# Reading the interface of a minibinder against EutM

The starting design was a helical minibinder of 90 residues, modelled with its helices 1, 2 and 4 against the bacterial ethanolamine utilization protein EutM.

Target sequence: MSKALGMIETRGLIASIEAADAMVKAADVTLVRQEKVDAALVTIVAEGDISAVKAAVEAGTEAANRFGLVVSHLIIPNPDAETKELILK

Starting binder sequence: SNESLRRRLRRLFPKSEDKLFPIILRLQEIADMIDNGDDAKEILRKIEKLQKDIIKLFKPKPGDEEMIYLKEQLLYANDANAEKLEKREQ

Predicted complex (target, then binder):
Amino acid sequence: MSKALGMIETRGLIASIEAADAMVKAADVTLVRQEKVDAALVTIVAEGDISAVKAAVEAGTEAANRFGLVVSHLIIPNPDAETKELILK
Amino acid sequence: SNESLRRRLRRLFPKSEDKLFPIILRLQEIADMIDNGDDAKEILRKIEKLQKDIIKLFKPKPGDEEMIYLKEQLLYANDANAEKLEKREQ
């Protein structure tokens, strides 16, 4: 069974750093991507079992809102290989 | 832990981690003070001091896109703290 993916998109790098820190402190997840989408938007992706990913995204969203704006968040519970390749490319 | 944060910053910005890490900790401290209801004058002084320190520390050479980017992002976060304090005081 593939691991779930949790994604947070923030406005601002510092918000993304805060989100990433909170995610790994809150649950047993692995940060697999942090990437600037453009000058203002940063995307963080974490991987783990579904319950860990849900907890991480919740904590990360809360932490990010201290320093910026959470533009979106998404949990993909069972991504297929093509979806993972597209997201993690 | 702060070691985990420092490791991630070194991975993301290996040339700038030593400058970034203490600034991020100060941003966090200020945000905590705001959330804790600490004295507004003290918080504002820390915000203003941090702004000056960011400008002094992050002086990019022409074409140093990473330094330009990081400076802008740190000032943005410091401004976010200032806005949060202002809203708390209304």

All structures and binding outcomes here were computed predictions, with no experimental measurements behind them.

On binder helix 1, Arg8 formed a salt bridge with target Asp21, and Leu9 rested on target Ile17. Helix 2 laid Ile24 across target Ile14 and Ile17, set Gln28 beside target Glu18, and paired Asp32 and Asp35 with target Arg66. Helix 4 covered the target's hydrophobic Leu13, Ile14 and Phe67. Each mutant was made from, and compared with, the parent sequence, meaning the best design up to that point.

## Helices 1 and 4

S1W+L12H changed two peripheral binder residues: Ser1 had grazed target Asp21 and Lys25, and Leu12 had just reached target Gln34. The prediction for this mutant was much worse binding. No reliable placement on the target emerged, so contacts could not explain the loss or assign it to either replacement.

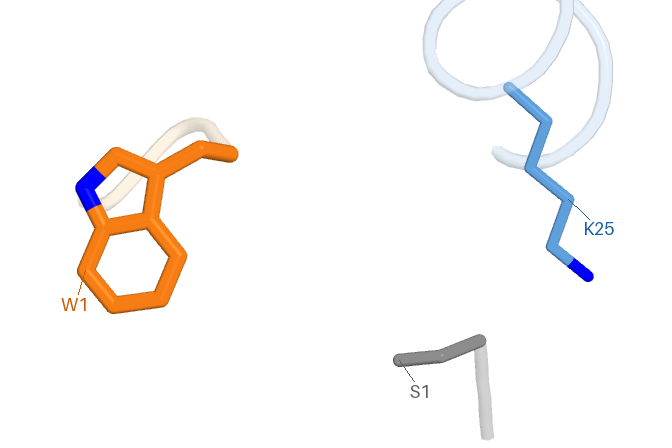
S1W laid onto the parent's pose near target Lys25, with the old side chain gray, the new one orange and the target residue blue. Only one of the repeated predictions is pictured each time, with dashes for its possible hydrogen bonds; the text goes by what most predictions agree on, which may be fewer bonds.

L74I+Y76F altered helix 4, where Leu74 lay against target Ile14 and Tyr76 skimmed target Arg11 and Phe67. Introduced into the binder, the pair left predicted affinity about the same, and the parent sequence was kept. Ile74 still met Ile14, while Phe76 settled against target Arg11, Gly12 and Leu69. Gains may have been offset by losses elsewhere, including binder Asp35's salt bridge.

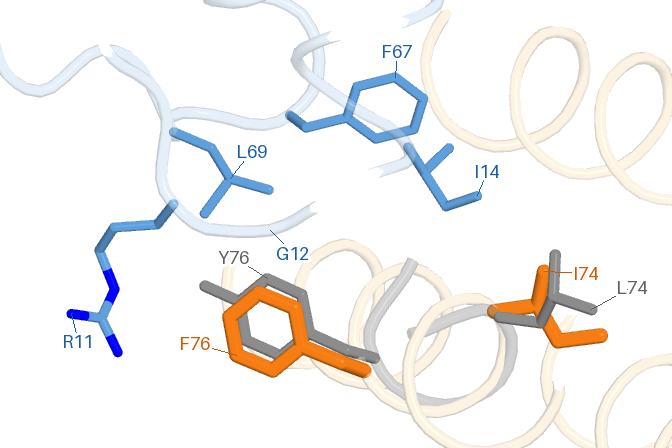
L74I+Y76F with target Arg11, Gly12, Ile14, Phe67 and Leu69.

R8I+Q73Y replaced binder Arg8, which touched target Asp21 and Leu31, and Gln73, which leaned on target Leu13 and hydrogen-bonded to its backbone. Once these replacements were made, the binder was expected to grip far more loosely than the parent sequence. Its position became uncertain. Losing either polar interaction, or crowding by the tyrosine ring, could have been responsible.

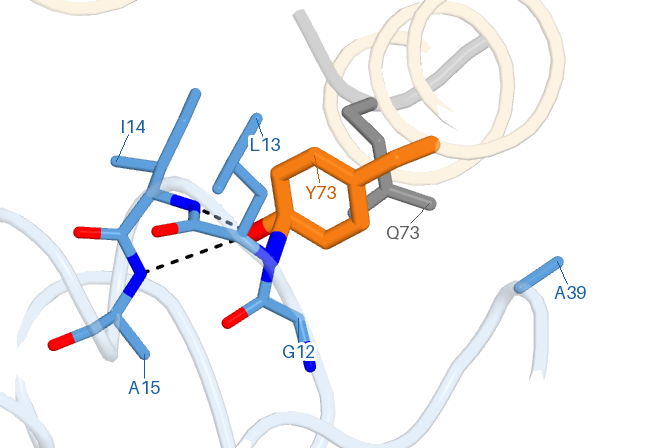
Q73Y with target Gly12, Leu13, Ile14, Ala15 and Ala39.

## Helix 2 and the target's charged residues

In L5K+Q28W, binder Leu5 had lightly touched target Ile17 and Asp21, and Gln28 had hydrogen-bonded to target Glu18. The mutant was predicted to bind much worse. It had no dependable bound arrangement to inspect, though a bulky indole might have suited these charged surroundings poorly, and lysine might have disturbed the packing of helix 1.

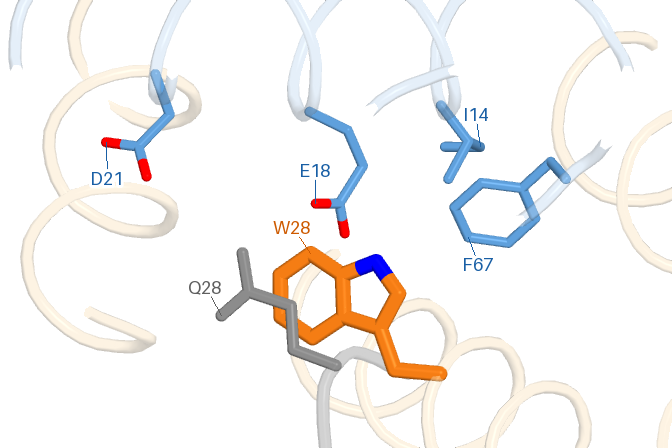
Q28W with target Ile14, Glu18, Asp21 and Phe67.

D35S+A80G shortened binder Asp35, a salt-bridge partner of target Arg66, and Ala80, which sat against target Phe67. The modelled interface afterward was plausibly less stable. Ser35 scarcely reached Arg66, and Gly80 made no lasting contact. The missing charge, the missing methyl group and glycine's tendency to loosen helices could each have contributed.

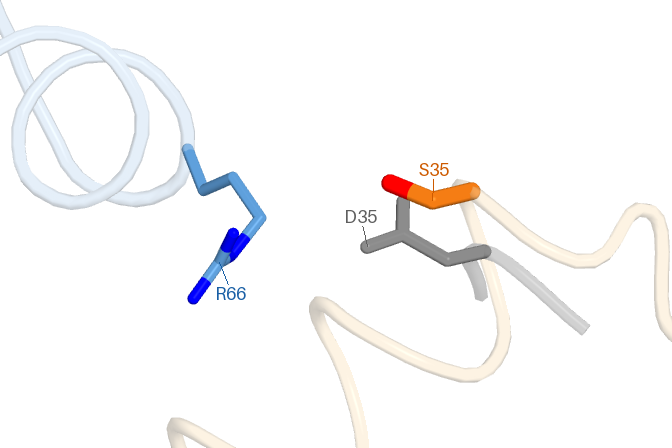
D35S beside target Arg66.

D32R+Y76P replaced binder Asp32, the other partner of target Arg66, and Tyr76, loosely associated with target Arg11 and Phe67. Modelled with the target, this mutant seemed a far weaker binder. No convincing complex formed. Both replacements carried likely costs: Arg32 would face another positive charge, and proline, lacking a backbone amide hydrogen, could distort helix 4.

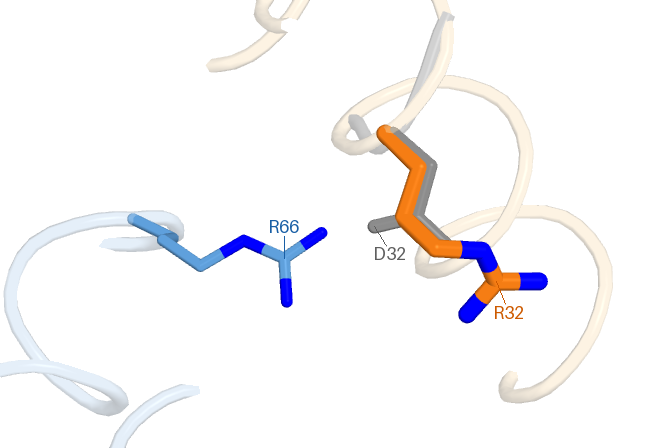
D32R laid onto the parent's pose beside target Arg66.

Q28R changed only binder Gln28, the neutral hydrogen-bond partner of target Glu18. Here the prediction was much better binding, and the mutant became the parent sequence. Arg28 formed salt bridges with both target Glu18 and Asp21. Its long, positively charged side chain could span acids about one helical turn apart, apparently outweighing repulsion from nearby target Lys25. Elsewhere, the backbone of binder Ala31 gained a hydrogen bond to target Arg66, and helix 4 gained packing.

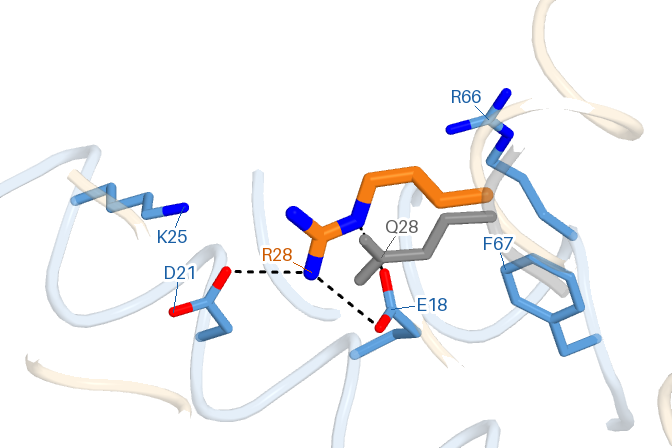
Q28R with target Glu18, Asp21, Lys25, Arg66 and Phe67.

R8H+R28Y replaced binder Arg8, which now only rested on target Leu31, and the acid-bridging Arg28. In the binder, these replacements severely compromised predicted affinity. His8 made only glancing contact with target Ile17, Ala20 and Leu31, while Tyr28 lay against target Glu18 and Phe67. Aromatic packing probably could not substitute for the salt bridges, although His8 may have shared the blame.

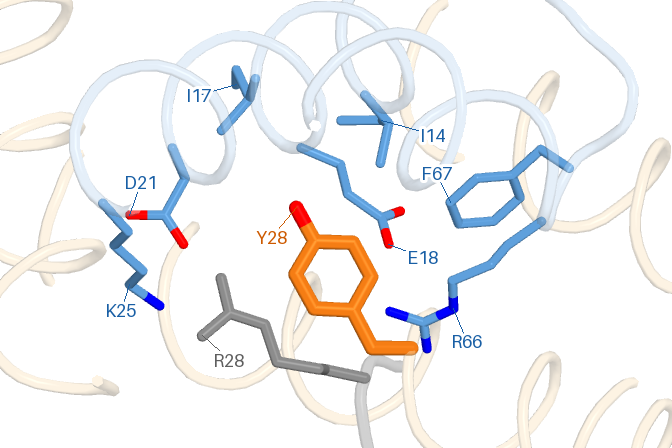
R28Y amid target residues including Glu18, Asp21 and Phe67.

R28E reversed the binder charge facing target Glu18 and Asp21. With this replacement made, the binder was expected to hold far more loosely than the parent sequence. Glu28 sat close to the like-charged Glu18 and paired with target Arg66, which lost its bridge to binder Asp35. This single replacement supported the inference that the site preferred a positive charge.

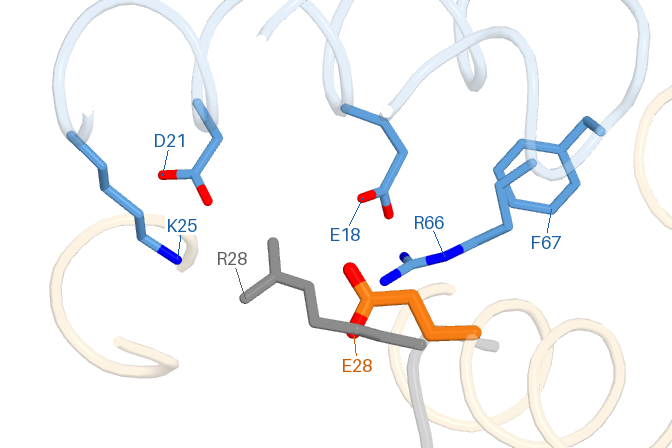
R28E with target Glu18, Asp21, Lys25, Arg66 and Phe67.

## Around target Leu13

F13L changed the binder loop residue Phe13, whose ring rested on target Leu13. The mutant was predicted to bind worse. The new leucine only brushed target Leu13 and Ile17, and some helix 4 packing disappeared. Hydrophobic character alone seemed insufficient without the reach of the larger ring.

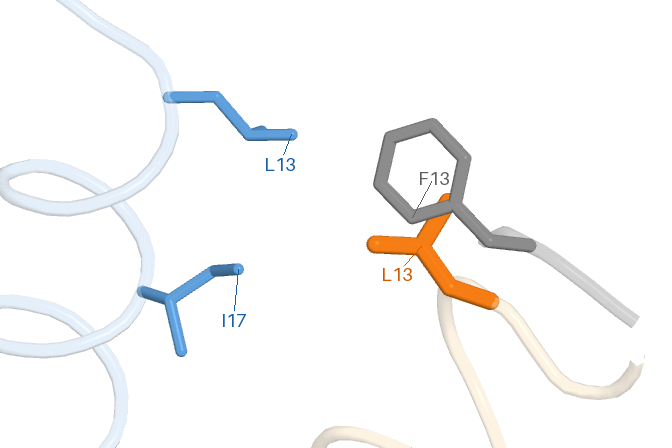
Binder replacement F13L with target Leu13 and Ile17.

Q73F removed the binder amide that hydrogen-bonded to the backbone of target Leu13. The computed interface after this replacement was plausibly far less stable. The binder could not be placed reliably. Phenylalanine's side chain cannot make that hydrogen bond and may also have been too bulky, suggesting that Q73Y could have sufficed to cause the earlier loss.

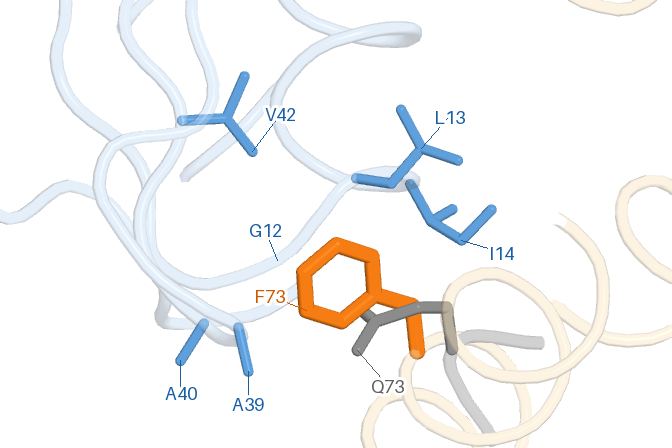
Q73F with target Gly12, Leu13, Ile14, Ala39, Ala40 and Val42.

## The middle of helix 2

R28N+A31I replaced binder Arg28, paired with the two target acids, and Ala31, which contacted target Arg66 and Phe67. Modelled in the complex, this mutant appeared a much weaker binder. Asn28 offered only a hydrogen bond to target Glu18. Ile31 pressed against Arg66 and Phe67, but binder Leu27 and Ala80 lost their hold on Phe67. Lost charge and added bulk may both have mattered.

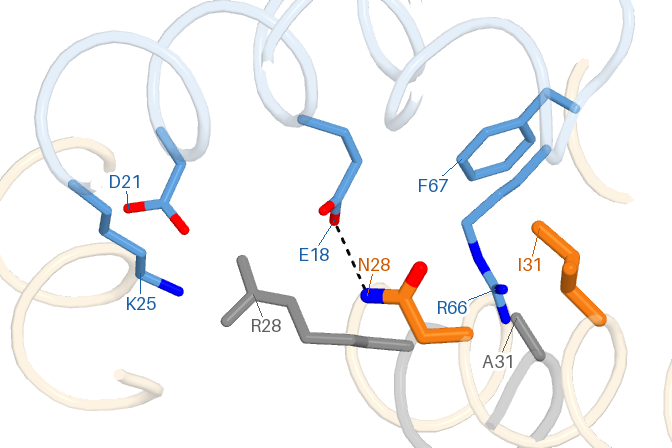
R28N+A31I with target Glu18, Asp21, Lys25, Arg66 and Phe67.

L9I+R28W changed binder Leu9, which lay on target Ile17, and again took Arg28 away from target Glu18 and Asp21. The predicted result was far worse binding. Ile9 kept no consistent target contact, and Trp28 leaned on Glu18 without any salt bridge. Size probably could not stand in for charge, while isoleucine's branching near the backbone may have cost it leucine's reach.

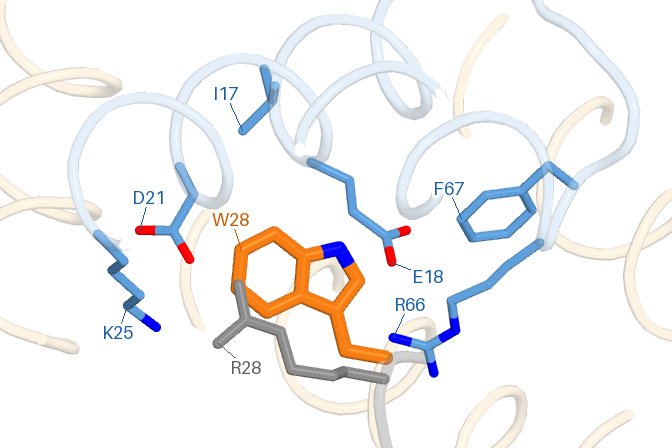
R28W amid target residues including Ile17, Glu18 and Asp21.

## The target's strands and the helix 4 contacts

R8I+L12F replaced binder Arg8, resting on target Leu31, and Leu12, at the edge of target Gln34. Introduced together, they improved predicted affinity, and both entered the parent sequence. Ile8 fitted against target Ala20, Asp21 and Leu31, while Phe12 lay along target Arg33 and Gln34. Binder Arg11 also gained a hydrogen bond to the backbone of Leu31.

Broader nonpolar contact was a likely reason, since even polar side chains offer carbon surfaces to pack against, but neither replacement was tested alone. R8I had fared differently alongside Q73Y, before Arg28 was present to pair with target Asp21.

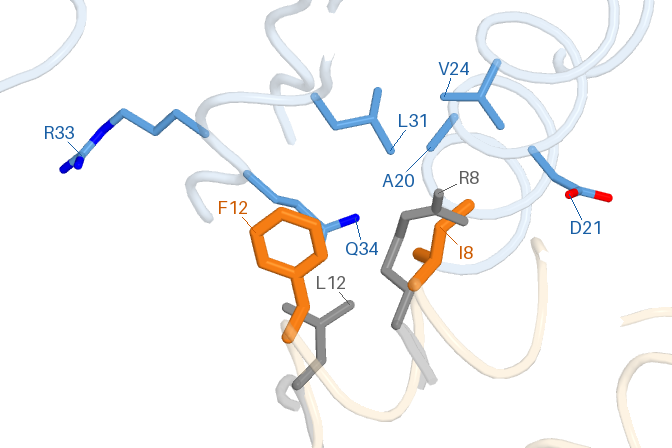
R8I+L12F with target Ala20, Asp21, Val24, Leu31, Arg33 and Gln34.

F12T+Q73K removed the binder ring lying on target Arg33 and Gln34 and the amide bonded to target Leu13. The mutant was computed to bind much worse. Thr12 hydrogen-bonded to Gln34 but gave up the packing, while Lys73 touched Leu13 without the backbone bond. Either loss could have mattered, though the result fitted a preference for glutamine at binder position 73.

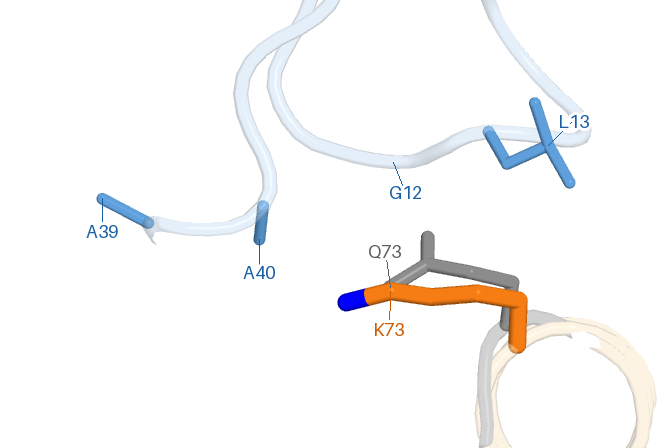
Q73K with target Gly12, Leu13, Ala39 and Ala40.

R11Q+A80I changed binder Arg11, hydrogen-bonded to the backbone of target Leu31, and Ala80, by now hardly reaching target Phe67. The resulting modelled interface was plausibly more stable, and both replacements were carried forward. Gln11 preserved the backbone bond, and Ile80 made firmer contact with Phe67. Binder Phe12 also reached target Ile44, and binder Lys84 traded a like-charge approach to target Arg66 for a hydrogen bond to its backbone. Fuller packing may have helped, as might less positive charge near target Arg33, but their effects were not separated.

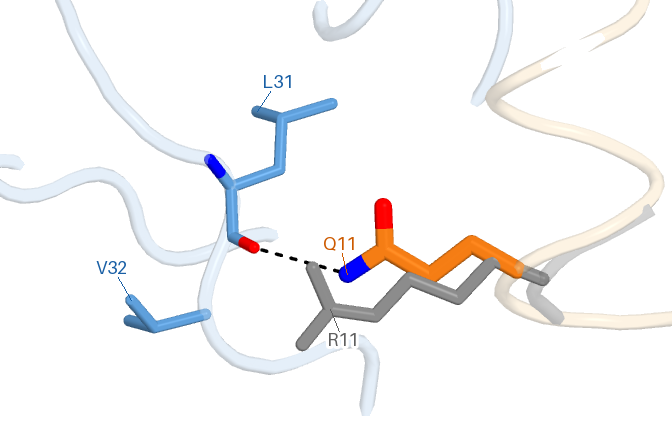
Binder replacement R11Q with target Leu31 and Val32.

## Helix 3

L57E replaced binder Leu57, which had no persistent contact with the target. Modelled in the complex, the mutant seemed about equal as a binder, and the parent sequence was retained. Glu57 also stayed clear of the target, which probably explained the lack of effect.

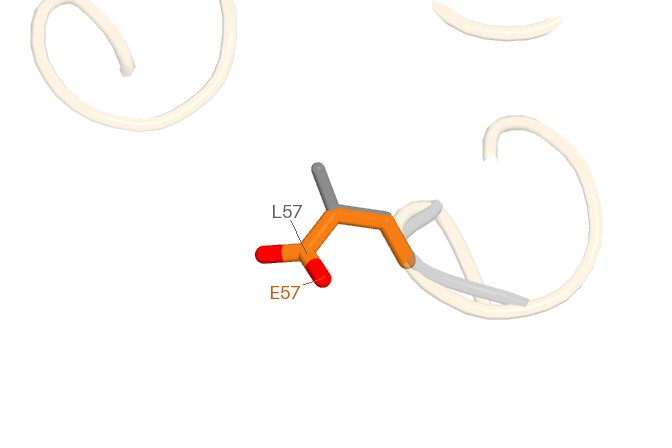
L57E, with no target residue close enough to be drawn.

## What the predictions favored against EutM

The best design overall carried R8I+R11Q+L12F+Q28R+A80I. It was predicted to bind far better than the starting design, and its interface was modelled with confidence.

Final binder sequence: SNESLRRILRQFFPKSEDKLFPIILRLREIADMIDNGDDAKEILRKIEKLQKDIIKLFKPKPGDEEMIYLKEQLLYANDINAEKLEKREQ

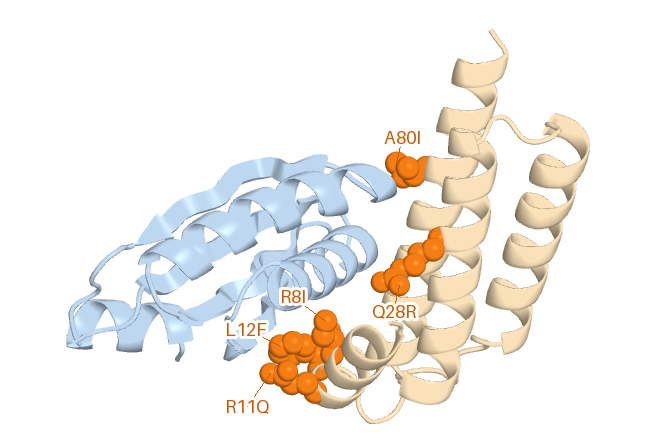
The whole final complex, with the target pale blue, the binder pale orange and side chains that differ from the start as orange spheres.

The predictions most clearly favored three binder residues, each tested by a single replacement: a long, positive Arg28 spanning target Glu18 and Asp21, Gln73 offering its amide to the backbone of target Leu13, and an aromatic Phe13 against that same leucine.

Paired replacements gave less direct support for hydrophobic Ile8 and aromatic Phe12 by the target's strands, a hydrogen-bonding side chain at binder position 11, and Ile80 against target Phe67. The best design also kept acidic Asp32 and Asp35 facing target Arg66, and nonpolar Leu9, Ile24, Leu27 and Leu74 over the patch formed by target Ile14 and Ile17.

The predictions disfavored a negative charge at binder position 28, and every mutant that exchanged its arginine for a neutral residue also fared poorly. They argued for avoiding leucine at position 13 and aromatic rings at position 73 and, more tentatively, lysine at 73 and proline or glycine within helix 4.